# Side-chain chemistry of a minibinder against an isochorismatase-like protein

The site on this isochorismatase-like domain-containing protein mixes aromatic and aliphatic surface with charged side chains, spread over helices and loops. A binder must cover the nonpolar patches without burying polar groups unpartnered. Here a 73-residue minibinder that uses two helices is mutated in successive trials, each built on and compared with the incumbent, the best design so far. All structures and binding outcomes are computed predictions, not measurements.

Target sequence: MAREALLVMEMLKDFVERGAPLEVPSARKILPKVKLRIEEARKKGIPVVYICDAHRAQDEEFKRWPAHAILGTKGAEVVEELKPQKTDFVVKKRRYSGFLGTDLDLLLKELKVEKLHLTGVLTNICVFFTAAEAAMRGYKVVVYRDSVAALSEKDHKFALDQLDQVLKIKVV

Starting binder: DDDFDDDEDLDEFLDELAEEMMDLFKDYEEENGDGDDSEDKIEQFREYFEEFKESMRSWLRQVRERRRRRRRQ

Structure prediction before any mutation:
Amino acid sequence: MAREALLVMEMLKDFVERGAPLEVPSARKILPKVKLRIEEARKKGIPVVYICDAHRAQDEEFKRWPAHAILGTKGAEVVEELKPQKTDFVVKKRRYSGFLGTDLDLLLKELKVEKLHLTGVLTNICVFFTAAEAAMRGYKVVVYRDSVAALSEKDHKFALDQLDQVLKIKVV
Amino acid sequence: DDDFDDDEDLDEFLDELAEEMMDLFKDYEEENGDGDDSEDKIEQFREYFEEFKESMRSWLRQVRERRRRRRRQ
């Protein structure tokens, strides 16, 4: 039987909390569903892997965007409602895809994971690029429409339709 | 007035990102696609990146407006 992992993407204070520099208001709406999926994964012994922006203060991204999710700051922490446990995994990234420049693929191979369940923000950015790259690397991918969020419903729906139609990724 | 760079830097970054993802997808389709729908899928994926770029511009505009309001207060 193929092993599975749950990815919890970018549920960080700098994206989720009211007034945050890159606030995504819809992220607060999915919190209960993401929390439930984390709890269910733990009960089933499914690894929970948090994918988190962790920028350096000098990252070129800040030429375009205000400072956010700088490693070692509160803004880079996962929100308290979803706080990682000791047995969970945390992968830090500096680009949009969770795979690019990270240990994610190595970790998943060590855990013998073949199927990924994606949750978090933003549907049309980190979720989309990570899902697309995962599928192109041969992982089976499931994206949960009620556990991902974007800035607009249009962006959310369009991203999900493209994952389904172009990449044949299961959207539930 | 603002602390942030001009939108031209954002456009260049987004164009480079889109080209990289399009190249990756084209290689994937060449190796794994059925052939019949590959050109249509490639065009759909390209359309995705055009909408993605517009979404990023819109988000950055919103972020800049929020920072401007905060400074005036």

## Trial 1: F4V

F4V leaves the modelled interaction essentially unchanged, and the starting design remains the incumbent. Phe4, in the binder's N-terminal loop, only grazes target Arg64, and valine makes no lasting contact. There is apparently little to lose here.

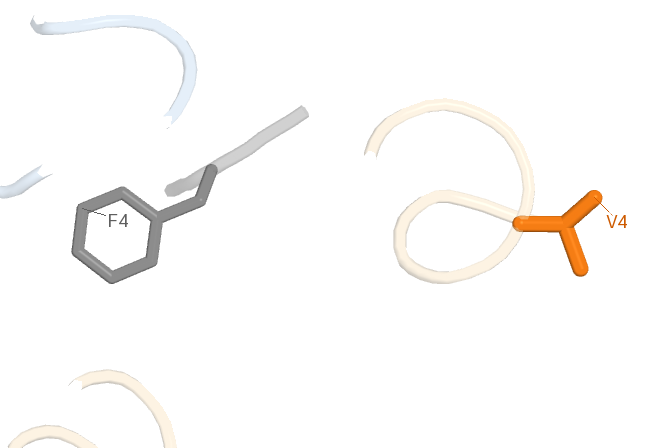
F4V with no target residue near enough to draw; close-ups show old side chains in gray, new ones in orange and target residues in blue. The close-ups each come from a single predicted structure, whose polar contacts are dashed; some don't hold up in repeat predictions, and the text doesn't count them.

## Trial 2: E47P

E47P is expected to reduce affinity sharply and is discarded. Both glutamate and proline merely brush target Phe158, but proline lacks the amide hydrogen needed within helix 2. Backbone distortion is the likely cost, consistent with distant losses of packing on target Arg64, Tyr96 and Phe129 by helix 1.

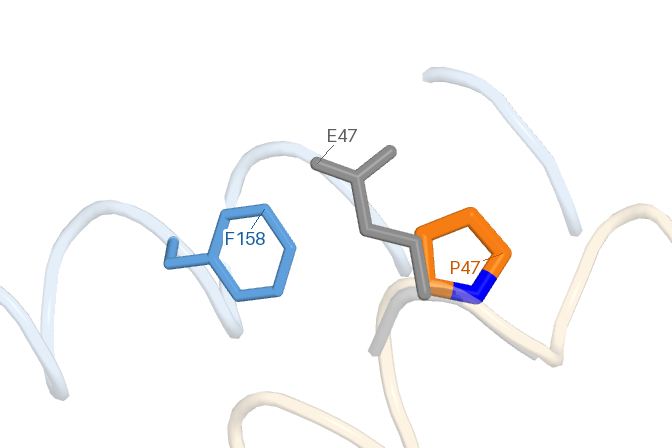
E47P beside target Phe158.

## Trial 3: Y48I

With Y48I the modelled interaction gets much weaker, so tyrosine stays. Binder Tyr48, in helix 2, packs against target Phe128, Phe158, Ala159 and Gln162 and hydrogen-bonds to the Asn124 backbone. Isoleucine keeps only Phe128 and Gln162. The pocket appears to need a long ring with a polar tip.

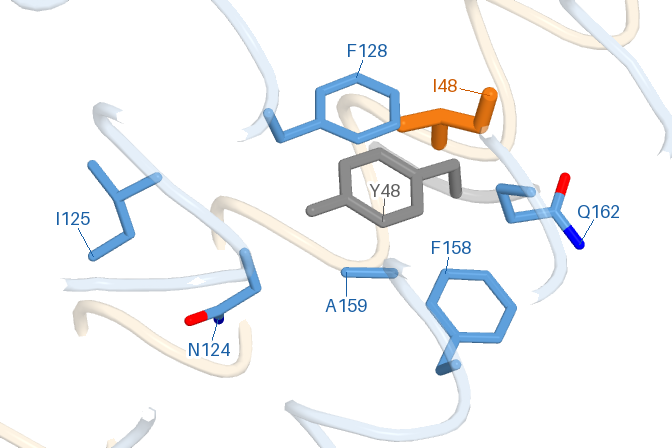
Y48I with target Asn124, Phe128, Phe158, Ala159 and Gln162.

## Trial 4: F13E

F13E strengthens the modelled interaction and gives a new incumbent. Phe13, in helix 1, packs on target Arg64 and Tyr96, whereas glutamate forms a salt bridge with the arginine and a hydrogen bond with the tyrosine. Binder Leu14 also comes to rest on Tyr96. Pairing these polar groups seems to be worth more than covering them.

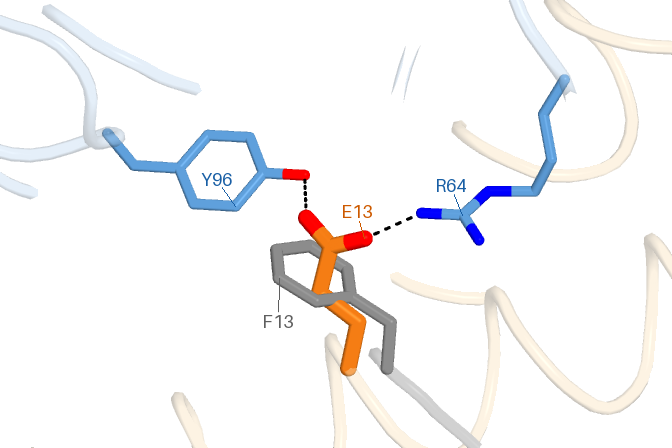
F13E with target Arg64 and Tyr96.

## Trial 5: Y48I/F49M

Y48I/F49M is expected to reduce affinity and is not kept. Isoleucine again gives up the hydrogen bond to target Asn124 and the packing on Ala159, and here also on Phe129. Met49 lies against target Phe129 as Phe49 did. Trial 3 makes position 48 the likelier cause, though methionine's effect is not isolated.

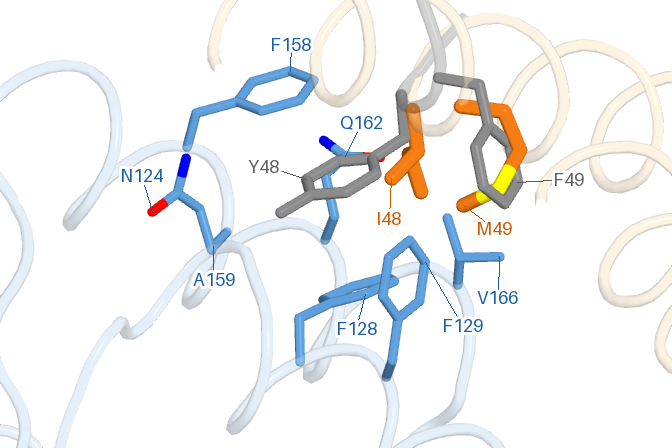
Y48I/F49M with target Asn124, Phe128, Phe129, Phe158 and Gln162.

## Trial 6: E8A/Y48V

The modelled interaction gets weaker with E8A/Y48V, and the incumbent stands. Binder loop position 8 has no steady contact before or after. Val48 touches target Phe128, Phe158 and Gln162 but loses Asn124, Phe129 and Ala159. Like isoleucine, it is probably too short, and its side chain cannot hydrogen-bond.

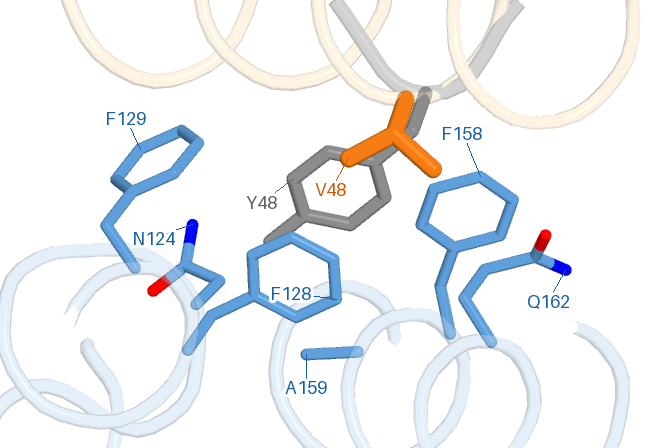
Y48V with target Asn124, Phe128, Phe129, Phe158, Ala159 and Gln162.

## Trial 7: D6A

D6A has no appreciable effect on predicted affinity and is not adopted. Aspartate and alanine at this binder loop position both skim target Arg64. Without a salt bridge, the nearby negative charge seems to add little.

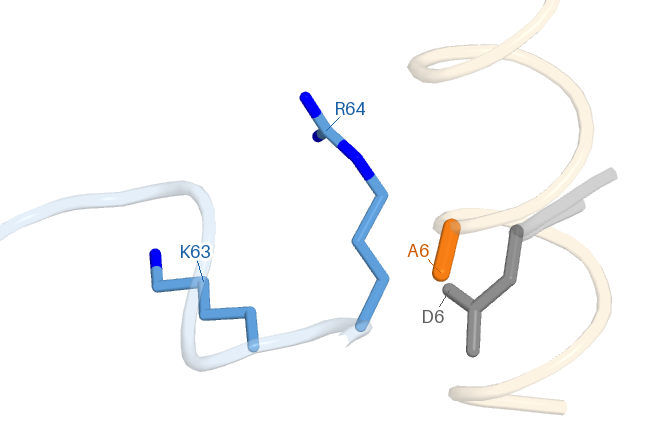
D6A near target Lys63 and Arg64.

## Trial 8: L10S/F49W/S55R/W59F

L10S/F49W/S55R/W59F makes the modelled interaction far weaker and is rejected. In the incumbent, Leu10 grazes target Arg64, Phe49 packs on Phe129, Ser55 hydrogen-bonds to Asp155, and Trp59 occupies a nonpolar patch around Trp65. The mutant cannot be placed reliably, so its contacts are unknown. The larger residues at 49 and 55 may crowd the interface, but no mutation can be singled out.

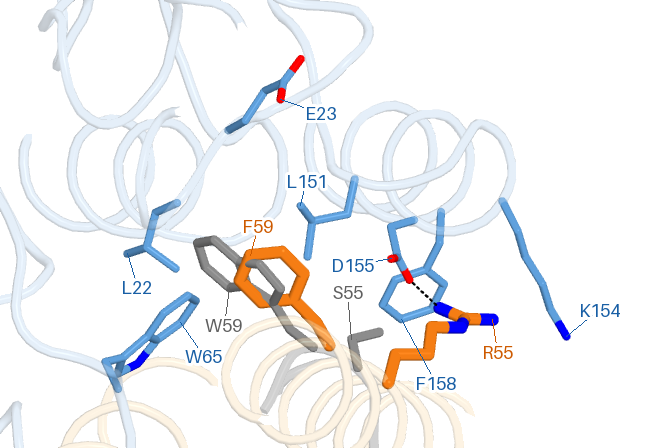
W59F/S55R with target Leu22, Trp65, Leu151, Lys154, Asp155 and Phe158.

## Trial 9: D9Y/E13Q/L17V/K41L

Predicted affinity falls with D9Y/E13Q/L17V/K41L, and the set is dropped. Binder Tyr9 gains a hydrogen bond to target Glu60 and packing on Arg64, while K41L removes a like charge near target Lys168. However, neutral Gln13 loses the salt bridge to Arg64 and the hydrogen bond to Tyr96, and the shorter Val17 keeps target Tyr96 but no longer reaches Phe129. These losses plausibly outweigh the gains.

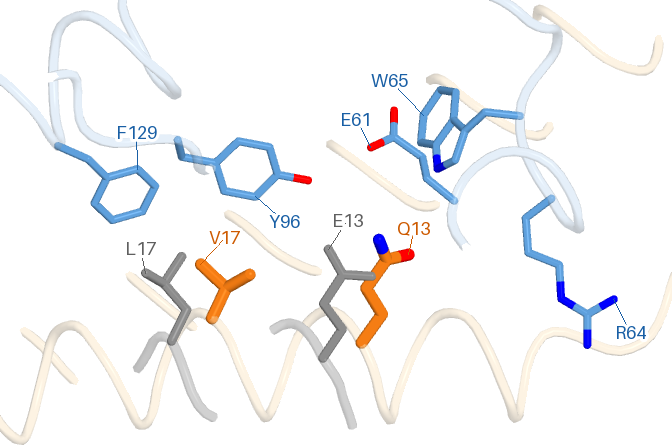
L17V/E13Q with target Glu61, Arg64, Trp65, Tyr96 and Phe129.

## Trial 10: E13W

E13W is expected to reduce affinity greatly, so glutamate is retained. Tryptophan packs on target Arg64 but replaces neither the salt bridge nor the hydrogen bond to Tyr96, and binder Leu14 also leaves Tyr96. As the comparison with phenylalanine suggested, aromatic bulk seems a poor substitute for a carboxylate here.

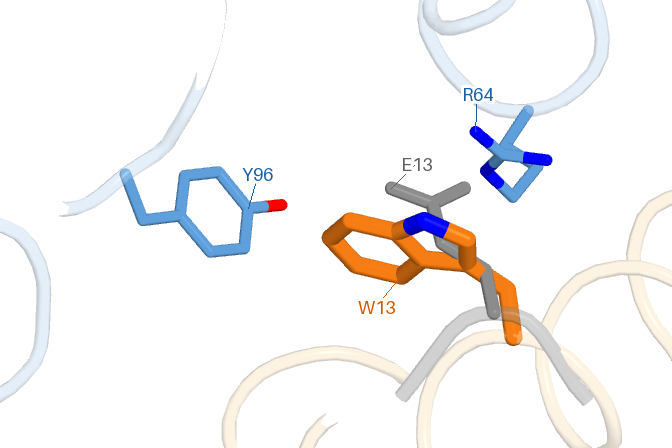
E13W with target Arg64 and Tyr96.

## Trial 11: Y28E/K41S

Under Y28E/K41S the modelled interaction gets much weaker, and neither mutation is kept. Glu28, in helix 1, still touches target Met136 but sets a charge against a nonpolar side chain that tyrosine probably suits better. Ser41 removes the like charge near target Lys168 and hardly touches Val166. Binder Phe25 and Phe45 lose Val166, and Glu13 loses its hydrogen bond to Tyr96. The two effects cannot be separated.

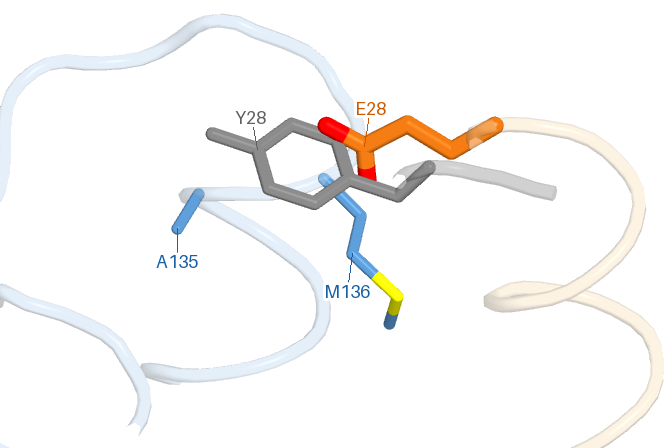
Y28E with target Ala135 and Met136.

## Trial 12: W59F

Predicted affinity holds level with W59F, and the incumbent keeps tryptophan. Phenylalanine preserves the packing of helix 2 on target Leu22, Trp65, Leu122 and Leu151, losing only Ile125, while binder Arg66 gains a hydrogen bond to the target Glu23 backbone. Either ring appears adequate, so W59F alone is unlikely to explain trial 8.

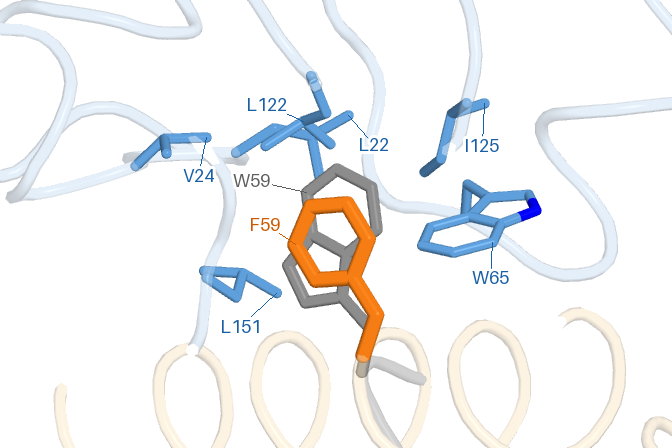
W59F with target Leu22, Val24, Trp65, Leu122, Ile125 and Leu151.

## Trial 13: E13G/Y28D/L60Q/R70Y

A large drop in predicted affinity follows E13G/Y28D/L60Q/R70Y, which is set aside. Gly13 forfeits the polar bonds to target Arg64 and Tyr96, Asp28 leaves Met136, and Tyr70 finds no steady partner. Gln60 stays on target Trp65 and adds a hydrogen bond to the Arg64 backbone. The losses at 13 and 28 are the likeliest causes, in line with earlier trials.

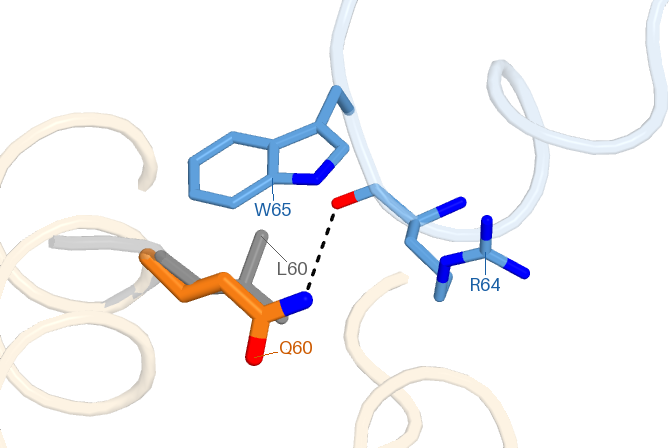
L60Q with target Arg64 and Trp65.

## Trial 14: D5L/E20Y/N32F/R67E

D5L/E20Y/N32F/R67E is expected to enhance affinity, and all four mutations enter the incumbent. Binder Glu20, in helix 1, scarcely reaches target Leu100, whereas Tyr20 packs on Leu100 and Glu133 and hydrogen-bonds to the latter. Leu5 only brushes target Lys63, Phe32 makes no steady contact, and Glu67 loosens the packing on target Pro66. Tyrosine, matching a mixed nonpolar and acidic patch, is the most plausible contributor, although it is not tested alone.

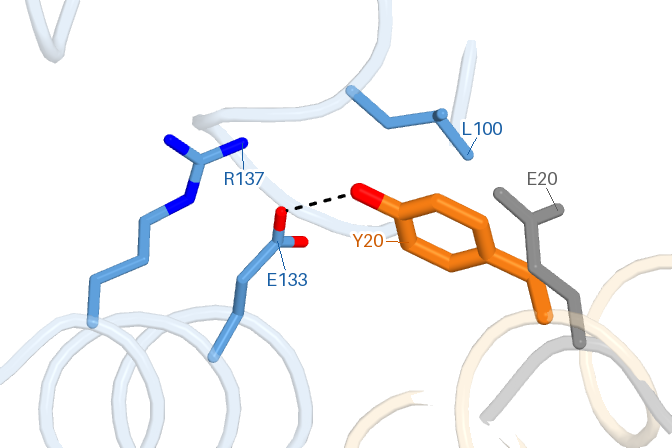
E20Y with target Leu100, Glu133 and Arg137.

## Trial 15: L17F/L60H

The modelled interaction gets stronger with L17F/L60H, and both are carried forward. Phe17 keeps leucine's contacts with target Tyr96 and Phe129 and extends to Ser97 and Leu100. His60, in helix 2, retains target Trp65, packs on Arg64 and hydrogen-bonds to its backbone. Binder Leu5 also settles on target Arg64, Trp65 and Pro66. Either mutation may help; Gln60 made a similar bond in a weaker predicted binder, so that bond is no guarantee.

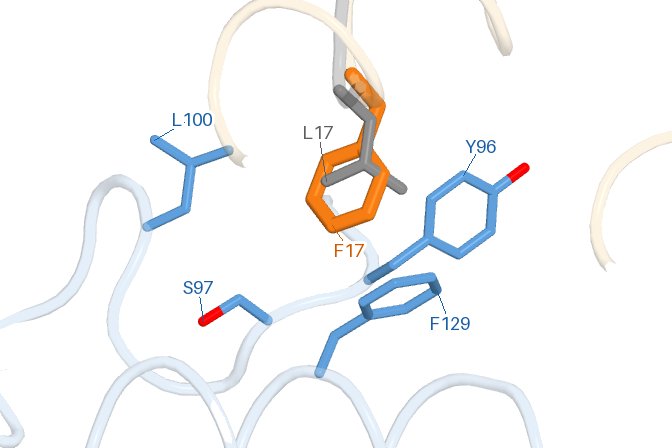
L17F with target Tyr96, Ser97, Leu100 and Phe129.

## The resulting design

The best design overall carries D5L/F13E/L17F/E20Y/N32F/L60H/R67E. Its interface is modelled with confidence, and its predicted binding is far stronger than that of the start.

Final binder: DDDFLDDEDLDEELDEFAEYMMDLFKDYEEEFGDGDDSEDKIEQFREYFEEFKESMRSWHRQVRERERRRRRQ

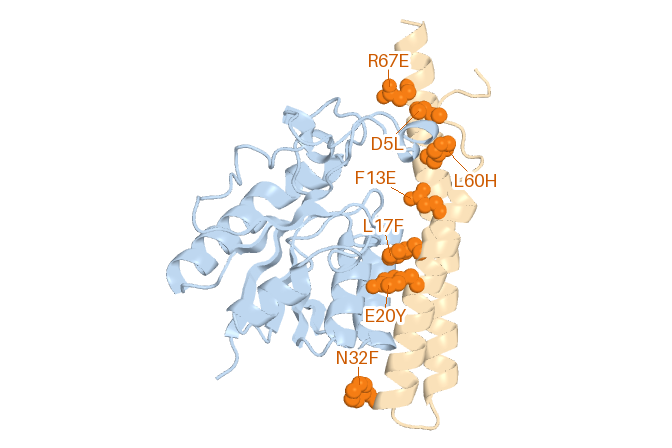
The final complex, with the target pale blue, the binder pale orange and side chains that differ from the start as orange spheres.

## What the target wants from a binder

The predictions favor a nonpolar core with well-placed polar partners. The clearest preferences are glutamate at binder position 13, pairing with target Arg64 and Tyr96, and tyrosine at 48, filling the pocket by Phe128 and Phe158 while bonding to the Asn124 backbone. Position 59 accepts tryptophan or phenylalanine against target Leu22 and Trp65. Binder Phe45, Phe49, Phe52 and Met56 complete the modelled core, though none is tested alone.

Combined mutations give more tentative support to phenylalanine at 17 between target Tyr96 and Phe129, tyrosine at 20 by Leu100 and Glu133, histidine at 60 by Arg64 and Trp65, and keeping tyrosine at 28 over Met136. The changes tried at binder loop positions 4 and 6 matter little.

The predictions argue against proline within helix 2, short branched residues at 48, and loss of the carboxylate at 13. Acidic residues at 28 are also suspect, as they appear only in designs predicted to bind much more weakly.